# Reading the interface of a minibinder and a C1q-like protein

The starting design is an 82-residue minibinder that rests several strands and a helix against a patch of target made mostly of loops. That target is complement C1q tumor necrosis factor-related protein 3-like from Saccostrea cucullata, possibly just one domain of it. The structures and binding outcomes here all come from computer prediction, with nothing measured.

Target sequence: MDKINPERIQSKRNLRERSVTQRSNETGIIAFYAYMSSMVGNPSTRLVLVFDVVRTNIGNAYHASTGVFIVPESGVYVFTWTFRSGNGDGHSVQLMINTVEYGSVYHRTLRAVEAEETGIVVAQVTTGDDVYVRIKSIYRLGIAHYIQSDSDGRTSFAGWKL

Starting binder: GKYTLKVDSKKFTETADIEIDEEKGTATIINIDLTFKDGKPAKVDPYKEKLPLEKLIKMLEELFDSLEPGATMSFIFTDSSN

Predicted starting complex, target first:
Amino acid sequence: MDKINPERIQSKRNLRERSVTQRSNETGIIAFYAYMSSMVGNPSTRLVLVFDVVRTNIGNAYHASTGVFIVPESGVYVFTWTFRSGNGDGHSVQLMINTVEYGSVYHRTLRAVEAEETGIVVAQVTTGDDVYVRIKSIYRLGIAHYIQSDSDGRTSFAGWKL
Amino acid sequence: GKYTLKVDSKKFTETADIEIDEEKGTATIINIDLTFKDGKPAKVDPYKEKLPLEKLIKMLEELFDSLEPGATMSFIFTDSSN
């Protein structure tokens, strides 16, 4: 049967001091950046884009298996997404938080041209919220139909907590 | 039956193989190749698309209508090419 002794009490006080110091969280950065390694052919409306190449994932909140950023800590975040498509196709691509669209961007190119469009959202979000990028609408002109991503231009998703 | 689509435009070429099932009213597009002629080639990774035949016909009509003078488009039965 262990008895409480003065050295154990003093260790508890030292732990409190260390704990208070460690709660000054200069390492509390939450940020991610990921992109698609290759194109998505014949995408559908409501397809969740999966950014499989993860370059930054501080806080480990972006999940490449699903393409979903799960908010680890409530606060105000910036989310930005870039998509590349072309050859006469038009796409609207949305930033979703749970079931709600927070933003969408659209572009359509001429034939034989590809281009990128970038969206940005600043949102107050809550721990556990799902944030993801999804195709909203498609306006097709040719047989080849895709969201492009290659070494010359990545379709990408990023975000960080303010 | 099997068909080959070929489009040759001033700025691009596009080809595909298309299998049409007239009884089911469906089409399957495969072997899509898209090449831009102006220096940055498109790269279309392999994929397959199955769609209603009526949608394919409408897509081909819109594609034809979008081509500039001098471009060519052919849609040729090729089942006997084996």
């Amino acid at each position: 049967m262990d008895k409480i002794n003065p050295e154990r009490i003093q260790s508890k006080r030292n732990l409190r001091e260390r704990s208070v110091t460690q709660r000054s969280n200069e390492t509390g950065i939450i940020a991610f950046y990921a992109y698609m390694s290759s194109m998505v052919g014949n995408p559908s409306t409501r397809l969740v884009l999966v950014f499989d190449v993860v370059r930054t994932n501080i806080g480990n909140a972006y999940h490449a298996s699903t393409g979903v950023f799960i908010v680890p800590e409530s606060g105000v975040y910036v989310f930005t997404w870039t998509f590349r498509s072309g050859n006469g196709d038009g796409h609207s691509v949305q930033l979703m938080i749970n079931t709600v669209e927070y933003g969408s961007v659209y572009h359509r190119t001429l034939r034989a041209v590809e281009a990128e469009e970038t969206g940005i959202v600043v949102a107050q979000v809550t721990t556990g919220d799902d944030v993801y990028v999804r195709i909203k609408s498609i306006y097709r002109l040719g047989i080849a139909h895709y969201i492009q991503s290659d070494s010359d231009g990545r379709t990408s998703f990023a975000g960080w907590k303010l | 039956g099997k068909y080959t689509l070929k489009v040759d435009s001033k700025k691009f070429t596009e080809t595909a193989d298309i299998e049409i099932d007239e009884e089911k009213g469906t089409a399957t597009i495969i072997n899509i190749d898209l090449t831009f002629k102006d220096g940055k080639p498109a790269k279309v990774d392999p994929y397959k698309e199955k769609l209603p035949l009526e949608k394919l016909i409408k897509m081909l009509e819109e594609l034809f209508d979008s081509l500039e003078p001098g471009a060519t488009m052919s849609f040729i039965f090729t089942d006997s090419s084996n």

The binder's L5, I29 and I32 gather around target I143. Nearby, binder F12 lies against target R111 and A112, while binder E14 forms a salt bridge with R111 and hydrogen bonds to the target backbone at I143 and A144. The binder's fifth strand covers target M39 and Y146, and its helix meets target R140 and L141.

Each candidate adds binder mutations to the parent, the best design so far.

## I32→V and L63→S

I32, in strand 4, touches target I143 and A144, and L63, in the helix, grazes target R111, L141 and I143. Are I32→V and L63→S expected to enhance or reduce affinity?

Neither: the prediction is about the same, and the parent stays. V32 keeps the same partners, S63 hydrogen bonds to target R111, and binder L60 reaches target I143. These gains may offset the loss of hydrophobic bulk.

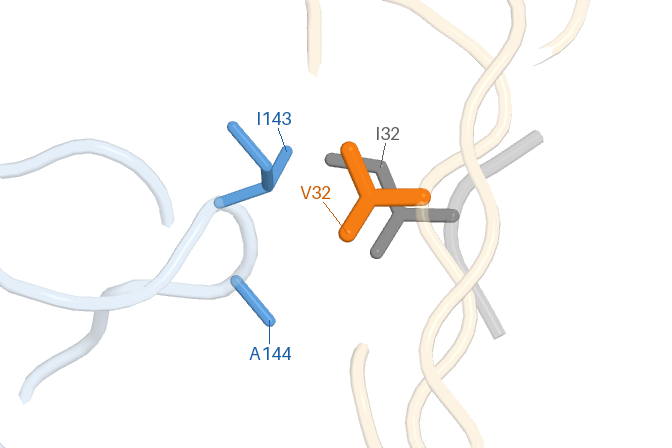
I32→V beside target I143 and A144, with the old side chain gray, the new one orange and target residues blue. Only one of the repeated predictions is pictured each time, with dashes for its possible hydrogen bonds; only those that persist from model to model count as bonds in the text.

## I29→M, V44→T and M59→F

I29 in strand 3 meets target I143, V44 in strand 5 meets target M39 and Y146, and helical M59 meets target R140. Does a candidate with I29→M, V44→T and M59→F show enhanced affinity?

No, predicted affinity is greatly diminished, and no reliable pose emerges. A hydroxyl in a greasy contact or a rigid ring beside target R140 could be responsible, but the effects cannot be separated.

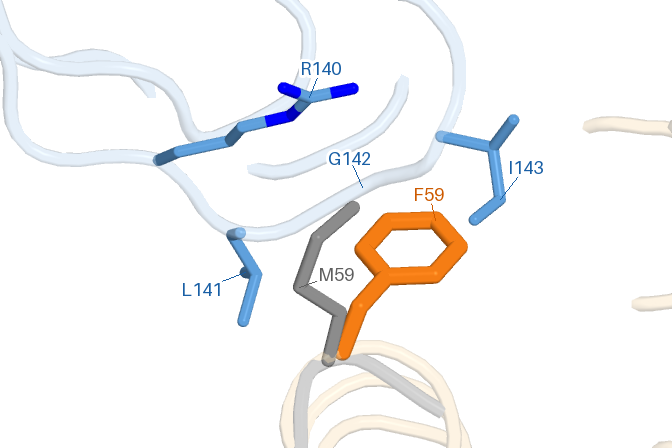
M59→F, overlaid on the parent's pose, with target R140, L141, G142 and I143.

## M59→T and L63→S

Both sites are helical, with M59 against target R140 and L63 at the fringe of target R111, L141 and I143. Might M59→T and L63→S make a weaker binder?

The prediction is stronger, in fact, and this becomes the parent. T59 only brushes target residues 140–143, S63 hydrogen bonds to target R111, and binder L60 gains target I143. Binder K40 loses both its salt bridge to target D150 and an unfavorable approach to target R84. Smaller side chains may let the helix settle more comfortably.

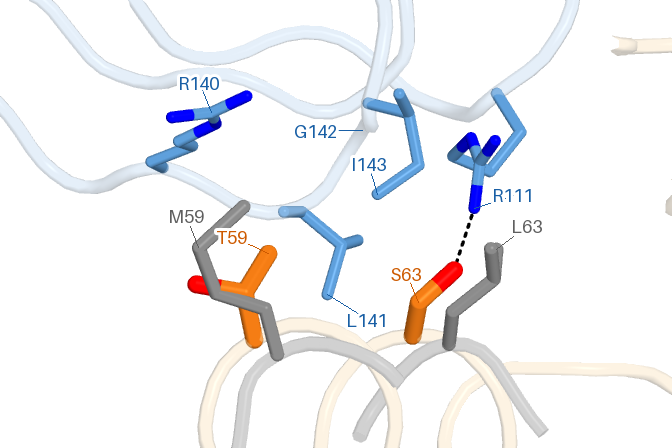
M59→T and L63→S with target R111, R140, L141, G142 and I143.

## L5→F, F12→I and D45→I

L5 in strand 1 touches target I143, F12 in strand 2 touches target R111 and A112, and D45 in strand 5 touches target M39. Do L5→F, F12→I and D45→I favor or disfavor binding?

They strongly disfavor it in the model, which cannot place the binder with confidence. Losing the flat ring against target R111 is one possible cause among three simultaneous changes.

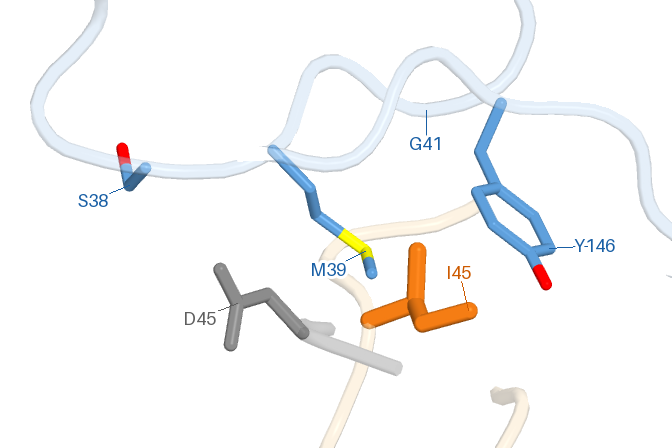
D45→I with target S38, M39, G41 and Y146.

## F12→I and I32→V

F12 covers target R111 and A112, and I32 now contacts target A144. Could F12→I and I32→V weaken the interaction?

Yes, it is predicted to be far weaker, with no dependable pose. I32→V was tolerated in the first candidate, so suspicion falls on F12→I, whose branched side chain cannot offer arginine an aromatic face.

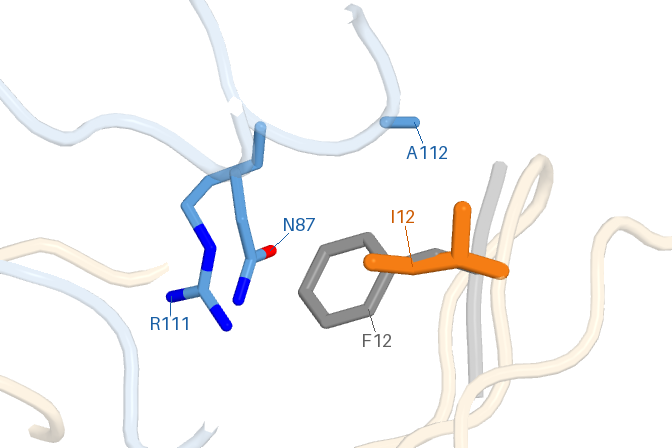
F12→I, overlaid on the parent's pose, with target N87, R111 and A112.

## T13→V and D45→I

T13, in strand 2, has no consistent target contact, while D45 lies against target M39. How does a candidate with T13→V and D45→I compare with the parent?

It is expected to underperform badly, and its placement is uncertain. The parent's contacts do not explain why.

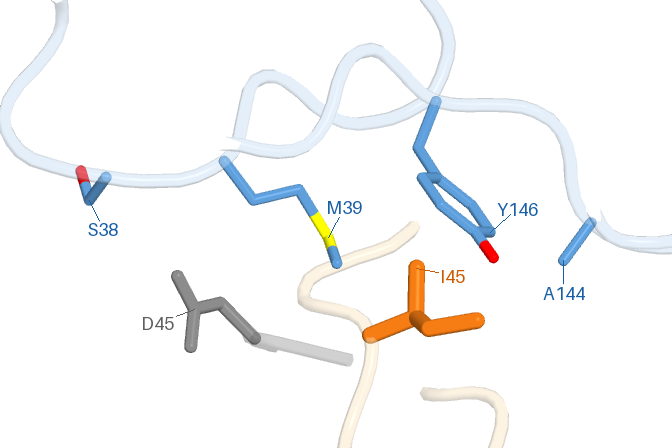
D45→I with target S38, M39, A144 and Y146.

## F36→K and E62→Y

F36, in strand 4, lies across target A112, V113 and E114, and helical E62 skims target R140 and L141. Are F36→K and E62→Y expected to raise or lower affinity?

They are expected to lower it sharply, leaving no trustworthy pose. Lysine might pair with target E114, but it probably replaces the ring's packing poorly. Removing an acid near target R140 may also cost something.

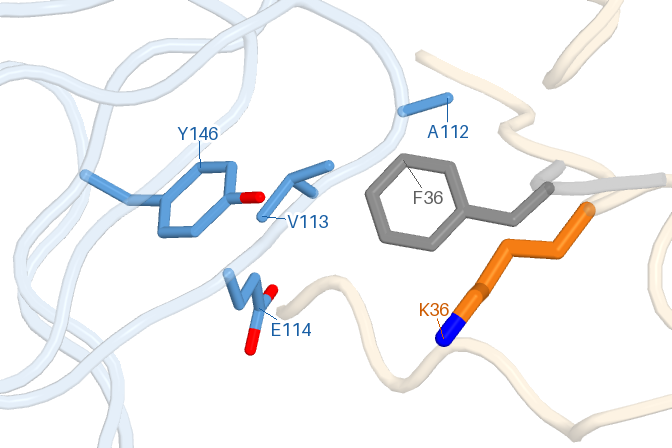
F36→K, overlaid on the parent's pose, with target A112, V113, E114 and Y146.

## I32→V and D45→I

I32 touches target A144, and D45 touches target M39. Does the candidate with I32→V and D45→I show enhanced affinity?

Yes, predicted affinity is enhanced, and it becomes the parent. V32 retains target A144, while I45 contacts both M39 and Y146 on the target. Binder K43 gains target E114 but also nears the like-charged R84, and binder E14 loses its hydrogen bonds to target N87 and the I143 backbone.

Isoleucine plausibly suits the methionine and tyrosine surface better than aspartate does. Both mutations also appear in poorer candidates, however, so the benefit depends on their company.

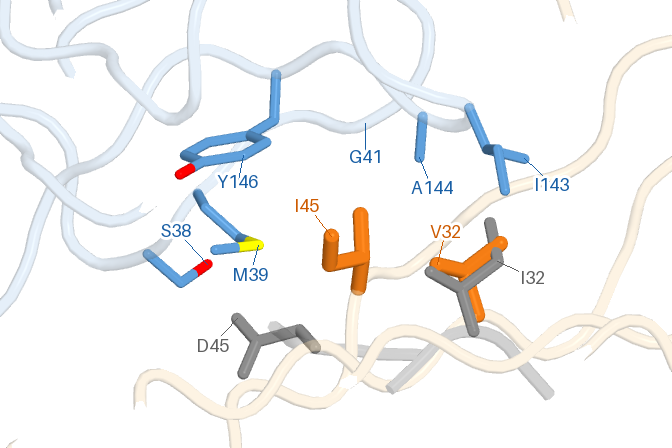
D45→I and I32→V with target S38, M39, G41, I143, A144 and Y146.

## F12→Y and L67→E

F12 sits on target R111 and A112, and L67, in a loop, just reaches R111. Would F12→Y and L67→E make a weaker binder?

Yes, a much weaker one by prediction, without a convincing pose. Tyrosine keeps the ring, so either its hydroxyl fits poorly or the new charge at binder position 67 is disruptive.

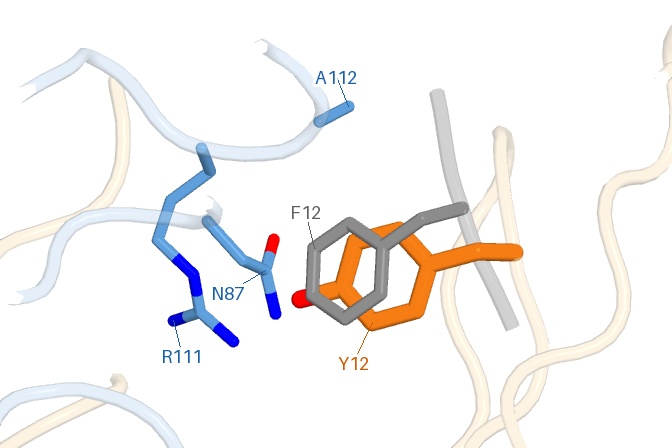
F12→Y, overlaid on the parent's pose, with target N87, R111 and A112.

## F12→V and K48→E

Alongside F12's contact with target R111 and A112, the loop residue K48 hydrogen bonds through its backbone to target N42. Do F12→V and K48→E favor binding?

They are computed to disfavor it heavily, and no clear pose forms. A backbone bond could survive a side-chain swap, making valine's poor coverage of the ring's site the likelier cause.

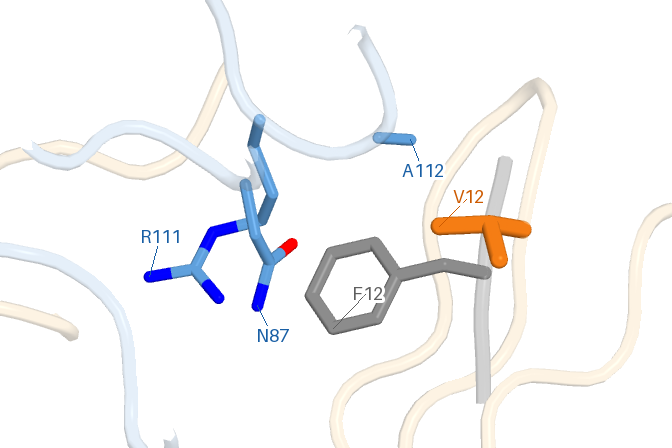
F12→V with target N87, R111 and A112.

## F12→Y and I45→E

F12 contacts target R111 and A112, and I45 contacts target M39 and Y146. Could F12→Y and I45→E weaken the interaction?

Yes, the model expects severe weakening and settles on no firm pose. Glutamate returns a charge to a hydrophobic contact, although the original aspartate was tolerated there. F12→Y is again a suspect.

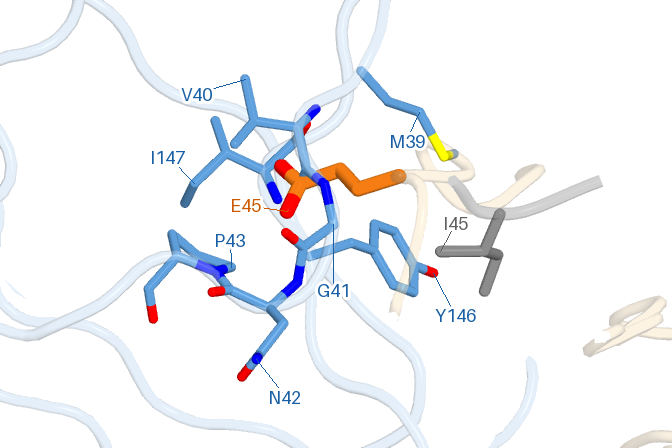
I45→E, overlaid on the parent's pose, with target M39, V40, G41, N42, P43, Y146 and I147.

## L5→F, K43→I and Y47→E

L5 touches target I143. K43, in strand 5, forms a salt bridge with target E114 but sits near target R84. Y47, in a loop, contacts target G41, N42, A144 and H145 and hydrogen bonds to target R140. How do L5→F, K43→I and Y47→E fare against the parent?

The candidate is predicted to outperform it and becomes the new parent. F5 stays on target I143, I43 rests on target M39 and Y146, and E47 merely grazes target N42. Binder E14 recovers its lost hydrogen bonds and V32 regains target I143, though binder L34 and F36 shed some contacts.

Extra hydrophobic packing and relief from charge repulsion may outweigh the lost salt bridge and tyrosine contacts, but no single mutation can claim the gain.

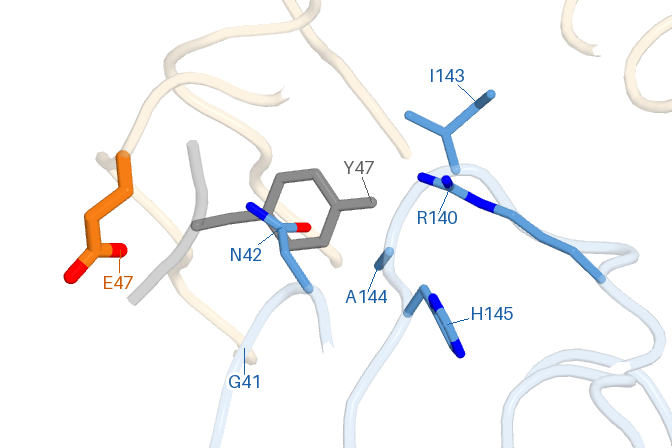
Y47→E with target G41, N42, R140, I143, A144 and H145.

## F5→Y and L51→F

F5 rests on target I143, and L51, in strand 6, brushes target R140. Are F5→Y and L51→F expected to enhance or reduce affinity?

They are expected to do neither, so the parent stays. Y5 keeps target I143 and F51 leans on target R140, while binder I45 and S66 lose target M39 and L141, respectively. The gain and losses may cancel.

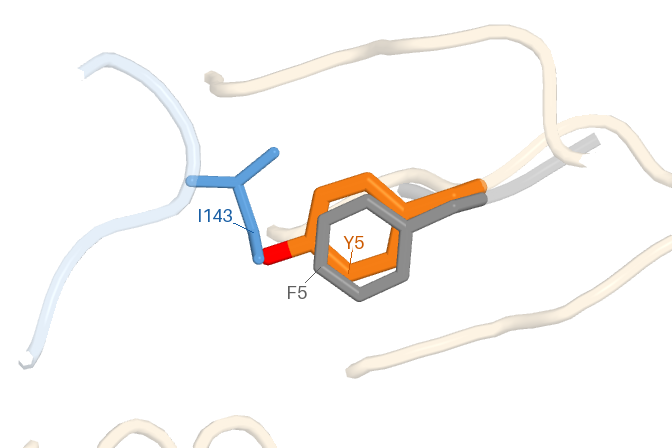
F5→Y beside target I143.

## E14→D, I29→E and E62→W

E14, in strand 2, bridges to target R111 and hydrogen bonds to target N87 and the I143 and A144 backbone. I29 touches target I143, and E62 skims target R140 and L141. Do E14→D, I29→E and E62→W enhance affinity?

No, computed affinity falls steeply, and the pose is unresolved. Aspartate may be too short for glutamate's partners, and a charge beside target I143 is probably costly. The bulky tryptophan could also contribute.

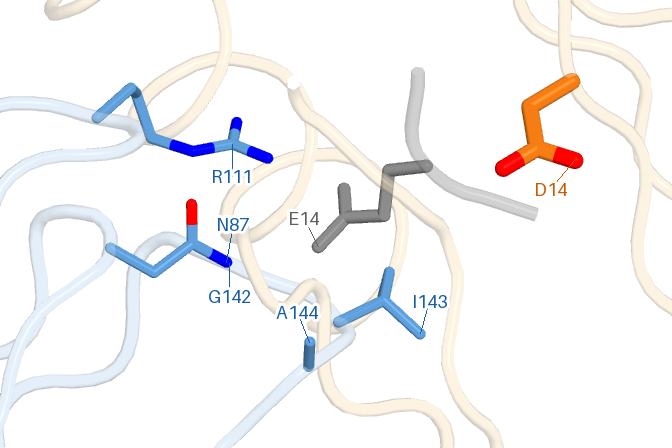
E14→D, overlaid on the parent's pose, with target N87, R111, G142, I143 and A144.

## F12→A and L34→N

F12 covers target R111 and A112, while L34, in strand 4, covers target N87 and A144. Might F12→A and L34→N make a weaker binder?

Yes, it is modelled as far weaker, with no secure placement. Both mutations strip away hydrophobic surface, probably leaving this region poorly filled.

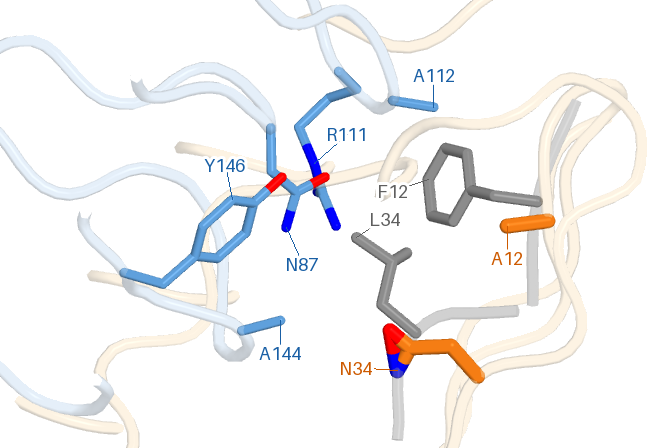
L34→N and F12→A, overlaid on the parent's pose, with target N87, R111, A112, A144 and Y146.

## E14→R and I43→S

E14 ties together target N87, R111 and the I143 and A144 backbone, and I43 lies on target M39 and Y146. Do E14→R and I43→S favor or disfavor binding?

They markedly disfavor predicted binding, and no credible pose remains. Arginine would face target R111 with a like charge and lack glutamate's hydrogen-bond acceptors, while serine offers little packing.

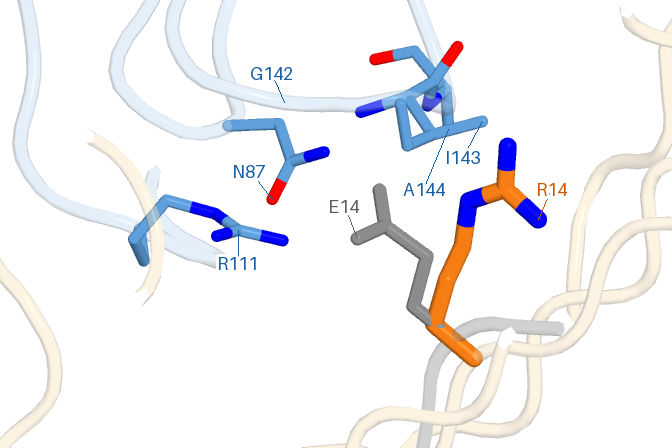
E14→R, overlaid on the parent's pose, with target N87, R111, G142, I143 and A144.

## F12→Q, K40→W and I43→L

F12 meets target R111 and A112, the loop residue K40 barely reaches A112, and I43 meets target M39 and Y146. Could F12→Q, K40→W and I43→L weaken the interaction?

Yes, the predicted weakening is large, although a pose does form. Q12 hydrogen bonds to target N87 and the A112 backbone but no longer lies against R111. W40 grazes target R84, and L43 keeps isoleucine's partners. The new hydrogen bonds may be a poor trade for the ring.

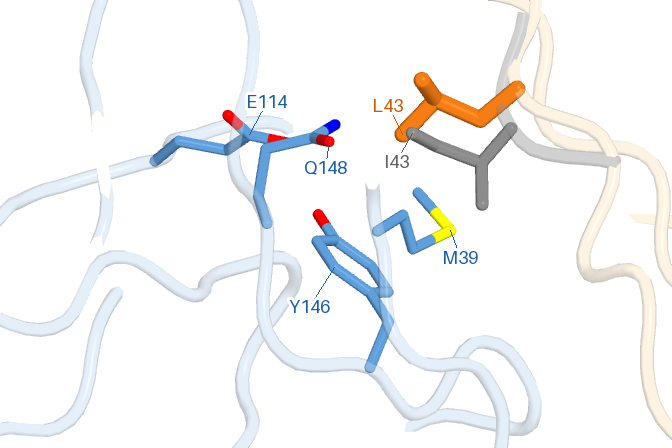
I43→L with target M39, E114, Y146 and Q148.

## The best design and what the target favors

The best design carries L5→F, I32→V, K43→I, D45→I, Y47→E, M59→T and L63→S. It is predicted to bind far better than the start, with a confidently modelled interface.

Final binder: GKYTFKVDSKKFTETADIEIDEEKGTATIINVDLTFKDGKPAIVIPEKEKLPLEKLIKTLEESFDSLEPGATMSFIFTDSSN

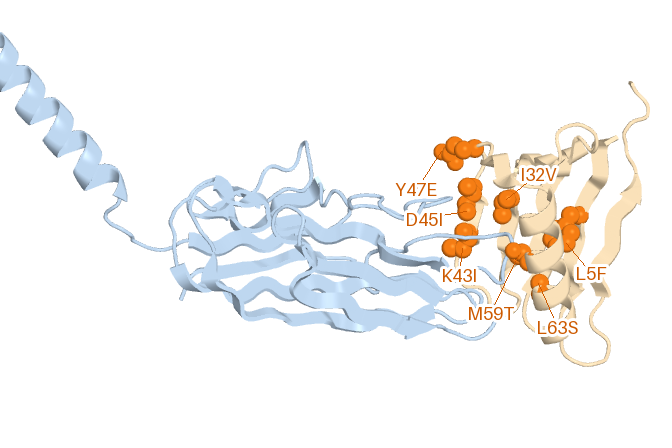
The whole final complex, with the target pale blue, the binder pale orange and side chains that differ from the start as orange spheres.

The predictions favor hydrophobic side chains around target I143 and A144, supplied by binder F5, I29, V32, L34 and L60, and over target M39 and Y146, covered by binder I43 and I45. Along the helix, they favor small polar residues at binder positions 59 and 63, with S63 hydrogen bonding to target R111. Binder E49 supplies a salt bridge to target R140.

Above all, they favor keeping binder F12 against target R111 and A112, and binder E14 within reach of R111 and the target's loop backbone. Every candidate that changes either residue fares much worse, though always with other mutations present. The predictions argue against replacing these two, and more tentatively against putting charged or polar side chains in place of the binder's hydrophobic I29, L34, F36, I43 or I45.